# Mutational analysis of a nanobody designed against antibiotic biosynthesis monooxygenase

The target is antibiotic biosynthesis monooxygenase from an Actinomycetota bacterium.

Target sequence: MAYFVFVRFKVRPGTINSFLPELEKAAKSTRTEVGCLQYEYAIDAADENAVILFEKYVDLAAFEVHRSMDYLKSFRSAVSELFDGEPLIIRGAQ

Starting nanobody, numbered sequentially along the chain: QVQLQESGGGLVQAGESLRLSCAASGGTSSILAMGWFRQAPGKEREFVASIAWESDTTYAMDFVKGRFTISRDNSKNTLYLQMNSLKPEDTAVYYCAANVPLPGSGLPVNNLYWGQGTQVTVSS

The predicted pose of the binder on its target:
């Protein structure tokens, strides 16, 4: 049963160009996971300091593997000071 | 389309070893990653180990770490799972899987191809 994740990051004004390269680095690594079926992001059309991310995994176990990856820890470490509030995270199974 | 065929399963005693193989054919040049999953009777399928195709980076779940080793041959046509120090709780059908970009979409969307599975039974 596929597992879906939506994330909305909000970053401090003036930091988007520091955030996006780190997200792309994490995205490239994530797309090579055997259980990752989709990983796409874009800047929110209504807010230049927000980034929306859609993730799809073959199942919940594949998402848990993704959460355990060292490059995800590296991503969080690299961008944590750039956040303007906690990211919105929504998850669902189909 | 990628096609996968597992082999190497069987019945073994606890503490023994098995090596599983997965032969990949058809469209293999676009594979992003391959891995092994397993499913015991009455249980959900669970991830075991994977290898990223571009980097050869491997990952294995903690419950098999140090006992199972994932690898592939240099031709990139065969995936292996070396299973050492087998335990009765490793008894399951083992599935090979390949993650491949969905053709013609223009979007970063992938599809997962599965083999038919090979039975591993570990008796005490």
């Amino acid at each position: 049963m596929a597992y879906f994740v939506f994330v909305r990051f909000k970053v401090r004004p003036g930091t988007i160009n520091s955030f996006l390269p780190e997200l792309e680095k994490a995205a490239k690594s994530t797309r090579t996971e055997v259980g990752c079926l989709q990983y796409e992001y874009a800047i929110d059309a209504a807010d230049e300091n927000a980034v929306i991310l859609f993730e799809k995994y073959v199942d919940l176990a594949a998402f848990e593997v993704h959460r355990s990856m060292d490059y995800l820890k590296s991503f969080r470490s690299a961008v944590s000071e750039l956040f303007d509030g906690e990211p919105l995270i929504i998850r669902g199974a189909q | 389309q990628v096609q996968l065929q597992e082999s190497g399963g069987g019945l073994v005693q606890a503490g023994e070893s098995l090596r599983l193989s997965c032969a990949a054919s058809g469209g293999t040049s676009s594979i992003l990653a391959m891995g092994w999953f397993r499913q015991a009777p009455g249980k959900e399928r669970e991830f075991v180990a994977s290898i990223a195709w571009e980097s050869d980076t491997t990952y294995a779940m903690d419950f098999v770490k140090g006992r199972f080793t994932i690898s592939r041959d240099n031709s990139k046509n065969t995936l292996y799972l070396q299973m050492n120090s087998l335990k009765p709780e490793d008894t399951a059908v083992y599935y090979c899987a390949a993650n491949v970009p969905l053709p013609g979409s223009g979007l970063p969307v992938n599809n997962l191809y599965w083999g038919q599975g090979t039975q591993v039974t570990v008796s005490s």

All structures are computed models, and all effects on binding are predicted from them rather than measured.

## Trial 1: D to G at position 56

The G56 variant has a predicted affinity similar to that of the starting design, which remains the parent sequence. The parent has no reliably modelled binding orientation, and the new CDR2 glycine makes no consistent contact with the target.

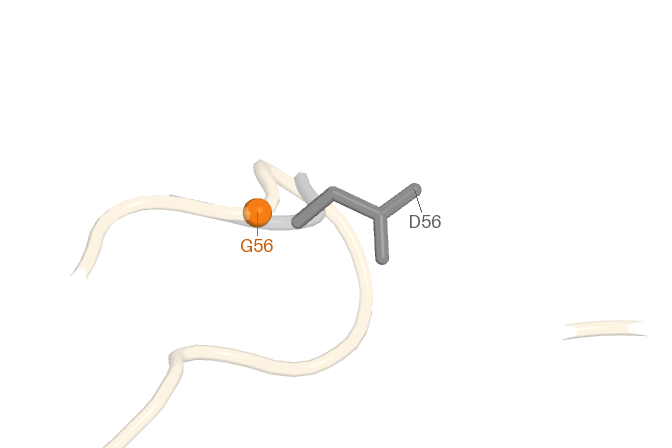
D to G at position 56, with the old side chain gray and the new orange; target residues, blue in other close-ups, are too distant to draw. Each close-up shows one of several predicted models, with close polar atoms joined by dashes; the description keeps to bonds found in a majority of the models.

## Trial 2: L to V at position 107

With V107, the binder is predicted to bind about as strongly as the parent sequence, which is retained. The shorter CDR3 side chain rests against target E40, but this contact brings no evident advantage.

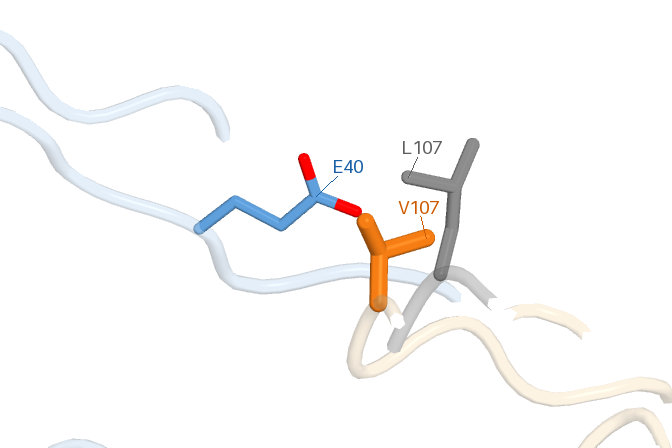
L to V at position 107, beside target E40.

## Trial 3: L to I at positions 32 and 102, P to H at position 108

The modelled interaction of the variant carrying I32, I102 and H108 gains strength, and it becomes the parent sequence. Where there was no settled orientation, H108 in CDR3 now packs against and hydrogen-bonds to target R31 and E40, and its backbone also bonds to E40. I32 in CDR1 only grazes target R31 and T32, and I102 in CDR3 makes no lasting contact.

Histidine offers a polar ring and a backbone NH, both absent from proline. That makes it a plausible contributor, although the three mutations are not tested separately.

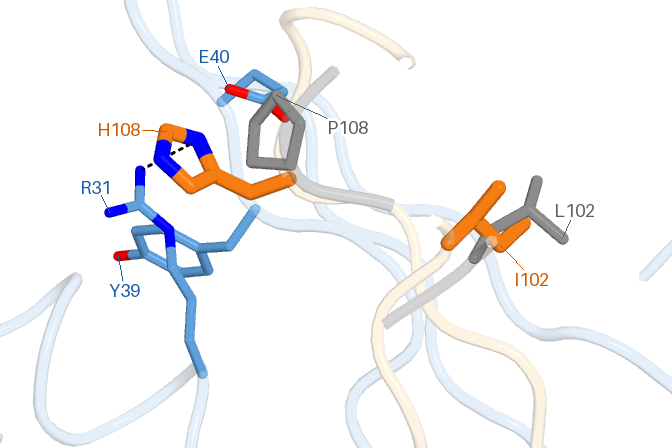
P to H at position 108 and L to I at position 102, with target R31, Y39 and E40.

## Trial 4: N to S at position 99, L to A at position 107, L to Y at position 112

For these CDR3 mutations, the prediction is a large loss in affinity. In the parent, N99 hydrogen-bonds to the backbone of target E33, V34 and C36, L107 lies against target E40, and L112 meets target V34 and V58. The variant has no dependable placement. Serine and alanine may be too short, or tyrosine too bulky.

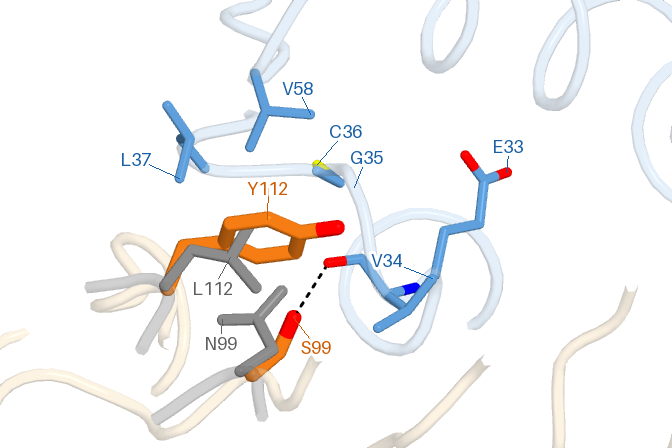
L to Y at position 112 and N to S at position 99, with target E33 through L37 and V58.

## Trial 5: N to D at position 110

Predicted affinity is far lower for the D110 variant than for the parent sequence. N110 in CDR3 hydrogen-bonds to the backbone of target C36, and both packs against target L37 and pairs with its backbone. Aspartate is nearly the same shape, yet no clear binding mode survives, suggesting that negative charge is poorly tolerated beside this backbone.

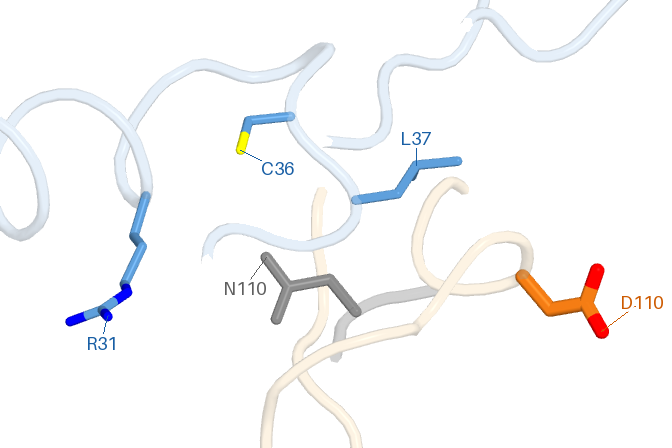
N to D at position 110, superimposed on the parent pose, with target R31, C36 and L37.

## Trial 6: S to V at position 50

With V50, the binder is expected to bind much more weakly than the parent sequence. S50 in CDR2 sits against target V34, whereas the variant cannot be placed reliably. Although valine would seem a natural hydrophobic partner, its branched side chain may need more room than is available.

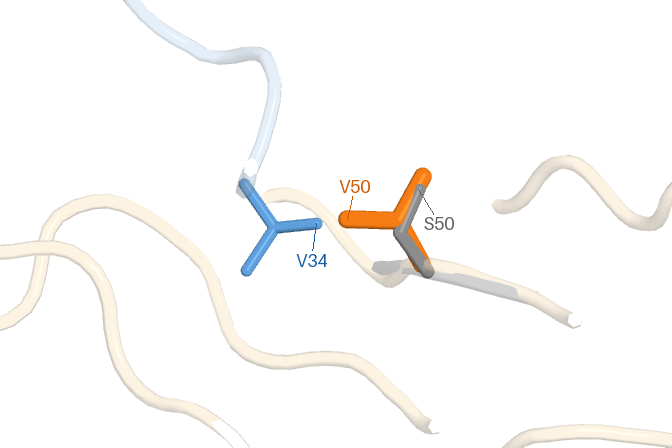
S to V at position 50, superimposed on the parent pose, with target V34.

## Trial 7: A to Y at position 33, G to L at position 35, N to D at position 110

The modelled interaction of this variant loses much of the parent's strength, and its orientation becomes uncertain. In the parent's CDR1, A33 packs against target V34 and G35 just reaches it, so larger residues could crowd that valine. However, D110 alone already produces a large predicted loss, which obscures their effect.

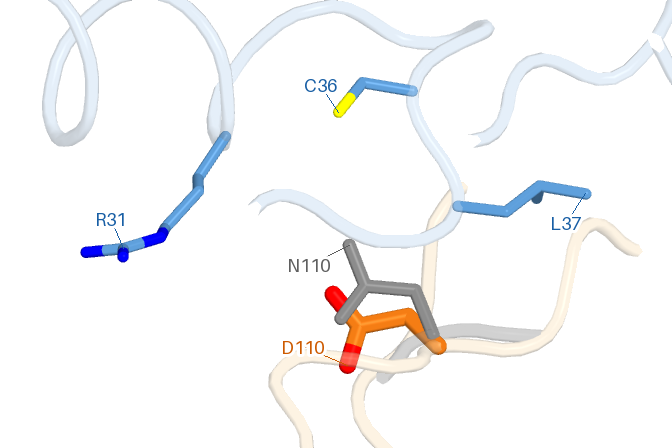
N to D at position 110, overlaid on the parent pose, near target R31, C36 and L37.

## Trial 8: M to W at position 34, G to Y at position 35, Y to S at position 59

The prediction for W34, Y35 and S59 together is a large drop in affinity, with no well-defined complex. Binder M34 and G35 lightly touch target V34, where aromatic replacements may not fit. Y59 in CDR2 packs against target V65 and M69 and hydrogen-bonds to target S68, a span that serine probably cannot cover.

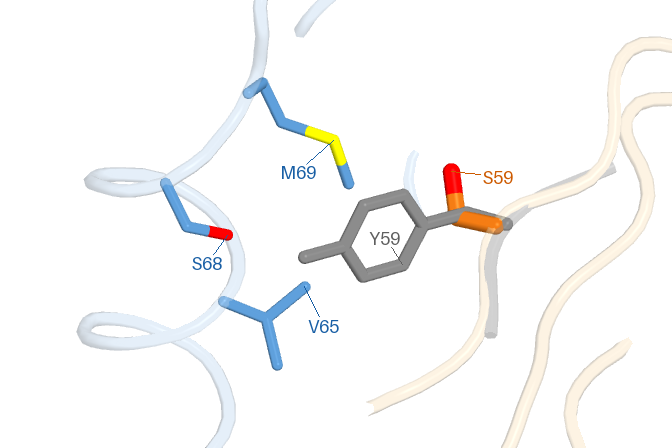
Y to S at position 59, superimposed on the parent pose, with target V65, S68 and M69.

## Trial 9: I to Y at position 32, Y to L at position 59, H to V at position 108

This variant has a far lower computed affinity than the parent sequence and no settled orientation. Leucine and valine cannot reproduce the side-chain hydrogen bonds from Y59 to target S68 and from H108 to target R31 and E40. Tyrosine also adds bulk where I32 skims the target, so any of the three may contribute.

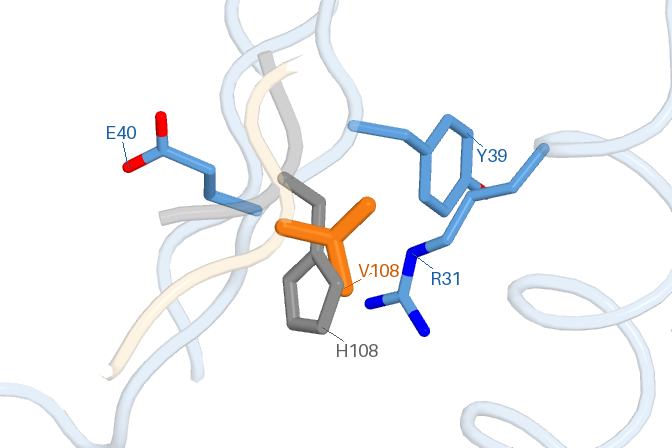
H to V at position 108, with target R31, Y39 and E40.

## Trial 10: I to L at position 32, A to Q at position 97, V to Y at position 109

With L32, Q97 and Y109, the binder is predicted to bind much more weakly, and its placement is unresolved. Position 32 reverts to its starting residue. In CDR3, A97 lies at the edge of target V34 and V109 rests on target Q38; enlarging either could disturb the loop's fit.

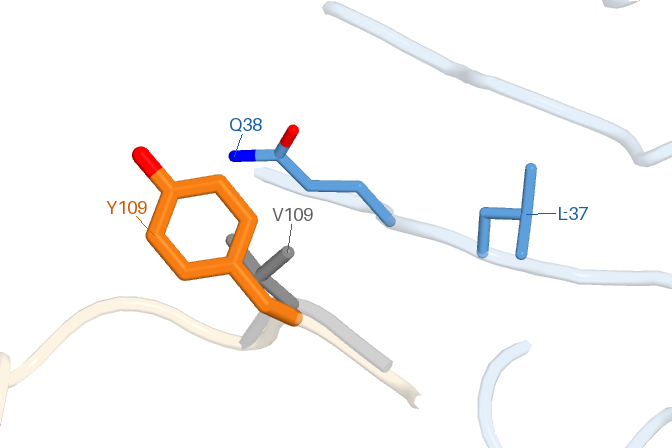
V to Y at position 109, with target L37 and Q38.

## Trial 11: G to D at position 35, Y to E at position 59, N to H at position 110

The modelled interaction of this variant weakens greatly, leaving no reliable binding mode. The mutations put acidic groups near hydrophobic target V34, V65 and M69, which is plausibly costly. Histidine also replaces the amide that bonds to target C36, but its effect cannot be separated here.

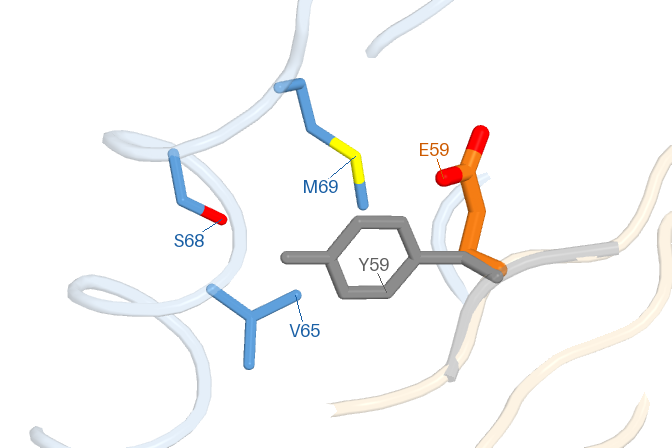
Y to E at position 59, superimposed on the parent pose, with target V65, S68 and M69.

## Trial 12: Y to F at position 59, N to S at position 99, V to I at position 109

The expected result of combining F59, S99 and I109 is a large loss in affinity. Each mutation is conservative, yet no convincing complex forms. F59 lacks the hydroxyl for bonding to target S68, S99 may fall short of the target backbone around V34, and I109 adds bulk against target Q38. S99 also appears in trial 4, which makes it a suspect without isolating it.

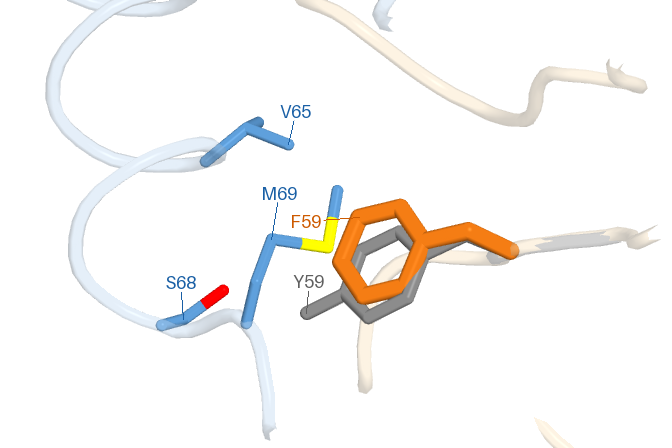
Y to F at position 59, superimposed on the parent pose, with target V65, S68 and M69.

## Trial 13: N to H at position 110

The H110 variant has a far higher predicted affinity and becomes the parent sequence. Histidine gives up the hydrogen bond to target C36, keeps the packing and backbone pairing with target L37, and adds packing against target R31. Elsewhere, binder I32 settles onto target T32, while binder M61 loses contact with target V65.

The C36 bond therefore appears dispensable, and a largely neutral ring seems to suit this site. The loss in trial 11 probably arises from the accompanying mutations.

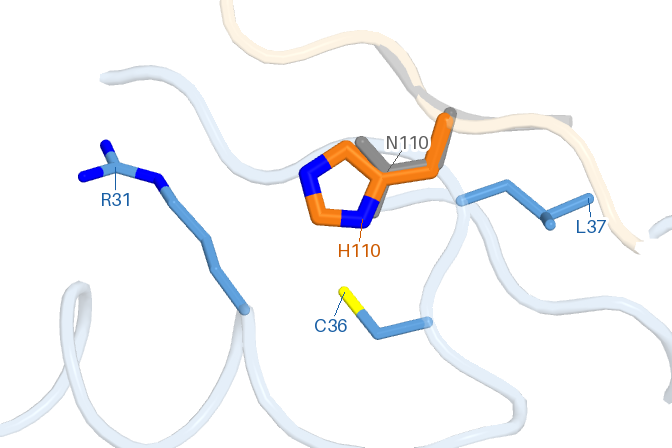
N to H at position 110, with target R31, C36 and L37.

## Trial 14: Y to I at position 59

With I59, the binder is predicted to bind more weakly than the new parent sequence. Isoleucine preserves the packing against target V65 and M69 but loses the hydrogen bond to target S68. Hydrophobic contact alone apparently supplies only part of tyrosine's contribution.

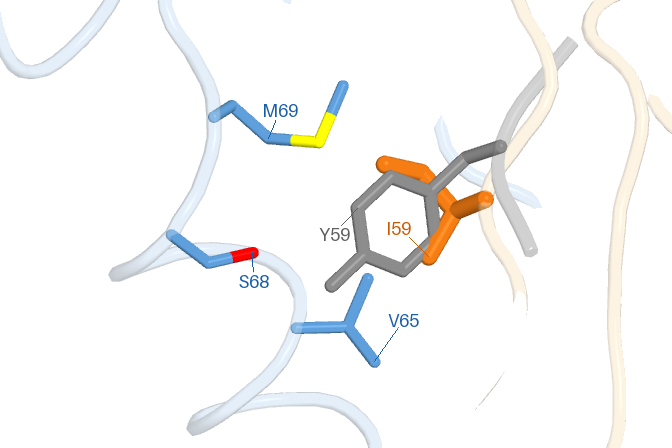
Y to I at position 59, with target V65, S68 and M69.

## Trial 15: G to A at position 35, N to F at position 99, H to I at position 108

The computed interaction of this variant loses a great deal of strength, and no orientation is dependable. Nonpolar side chains cannot make the hydrogen bonds of N99 to the target backbone or of H108 to target R31 and E40. Alanine also adds a methyl group near target V34. The individual costs remain unknown.

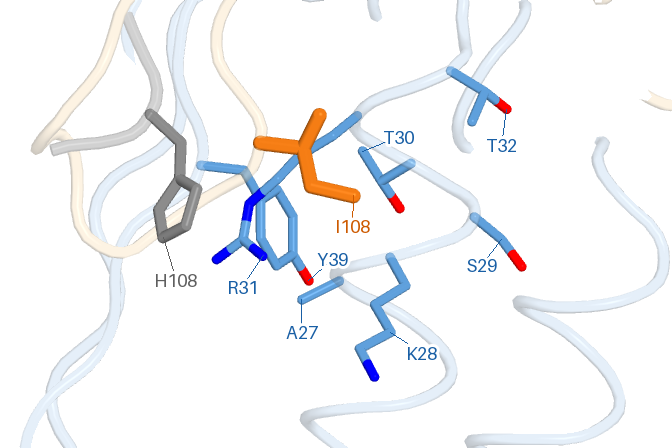
H to I at position 108, superimposed on the parent pose, with target A27 through T32 and Y39.

## Trial 16: A to S at position 33, A to V at position 52, N to Q at position 111

The prediction for S33, V52 and Q111 together is a gain in affinity, and all three enter the parent sequence. S33 retains alanine's packing against target V34 and adds hydrogen bonds to the backbone of target T32 and V34. V52 in CDR2 packs against target T32, which alanine scarcely reaches. Q111 in CDR3 brushes target L37, whereas asparagine has no persistent contact. The contacts point toward S33 and V52, but no variant isolates either.

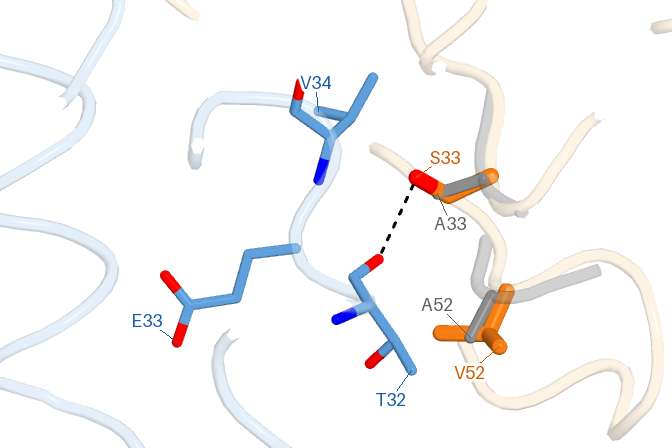
A to S at position 33 and A to V at position 52, with target T32, E33 and V34.

## Trial 17: I to M at position 32, Y to T at position 59, L to P at position 107

Predicted affinity is lower for this variant than for the parent sequence. M32 and P107 preserve contact with target T32 and E40, respectively. T59 still meets target M69 but loses V65 and S68, making it the likeliest cause, in keeping with trial 14.

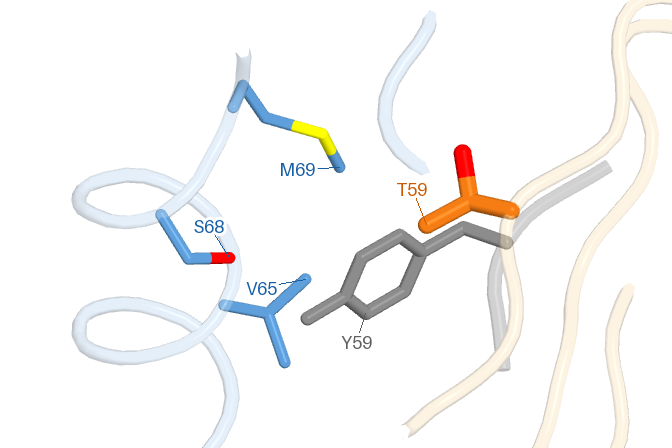
Y to T at position 59, with target V65, S68 and M69.

## Trial 18: I to R at position 32

With R32, the binder is expected to bind much more weakly than the parent sequence. Isoleucine packs against target T32, whereas arginine makes only glancing contact. Repulsion from nearby target K28 and R31 may add to the cost.

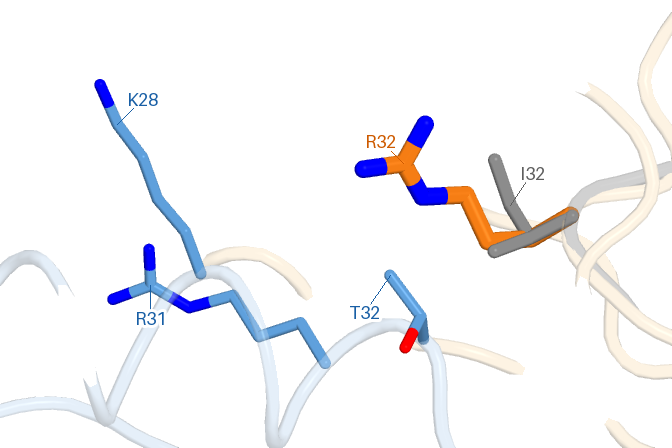
I to R at position 32, with target K28, R31 and T32.

## Trial 19: V to H at position 52, Y to I at position 59, L to Y at position 107

The modelled interaction of this variant weakens sharply, and its placement becomes uncertain. I59 cannot bond to target S68, but its milder effect in trial 14 suggests a further penalty. The new rings may crowd target T32 and E40, where V52 and L107 pack in the parent.

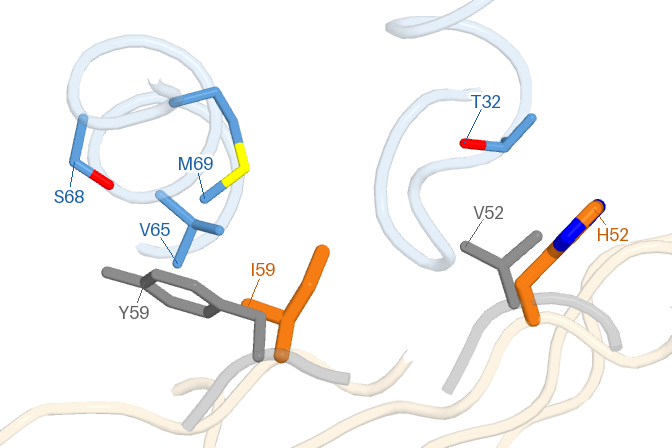
Y to I at position 59 and V to H at position 52, with target T32, V65, S68 and M69.

## The final design and the target's preferences

The best design by predicted affinity comes from trial 16 and includes the mutations of trials 3 and 13: QVQLQESGGGLVQAGESLRLSCAASGGTSSIISMGWFRQAPGKEREFVASIVWESDTTYAMDFVKGRFTISRDNSKNTLYLQMNSLKPEDTAVYYCAANVPIPGSGLHVHQLYWGQGTQVTVSS

It is predicted to bind far more strongly than the starting design, through a confidently modelled interface.

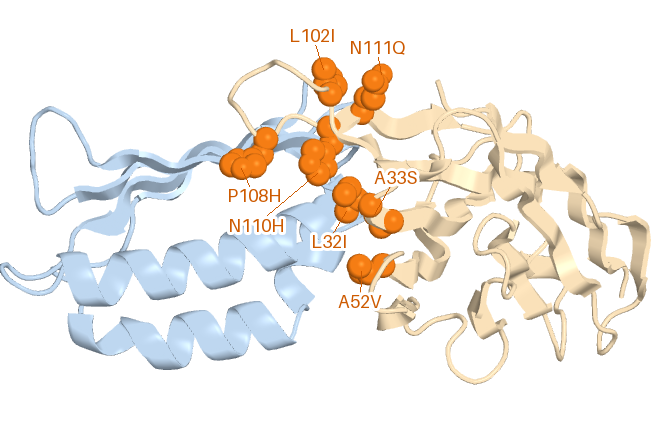
The final complex, with the target pale blue, the binder pale orange and side chains differing from the start as orange spheres.

The predictions favor a binder that closely surrounds target V34 and hydrogen-bonds to the neighboring backbone. Compact polar residues, S33 and N99, provide those bonds, while binder S50, L112 and framework F37 and F47 pack around the valine. Aliphatic I32 and V52 cover target T32.

Along the target strand from L37 to E40, the favored CDR3 has aliphatic residues at positions 107 and 109 and histidines at 108 and 110, both reaching target R31. At position 59, tyrosine combines packing against target V65 and M69 with a hydrogen bond to S68; binder F47 and M61 also meet V65 in the final model.

The predictions disfavor aspartate at position 110, arginine at 32, valine at 50 and replacement of Y59. Less directly, since the evidence comes from combined mutations, they also argue against adding bulk around target V34 or removing the polar side chains of binder N99 and H108.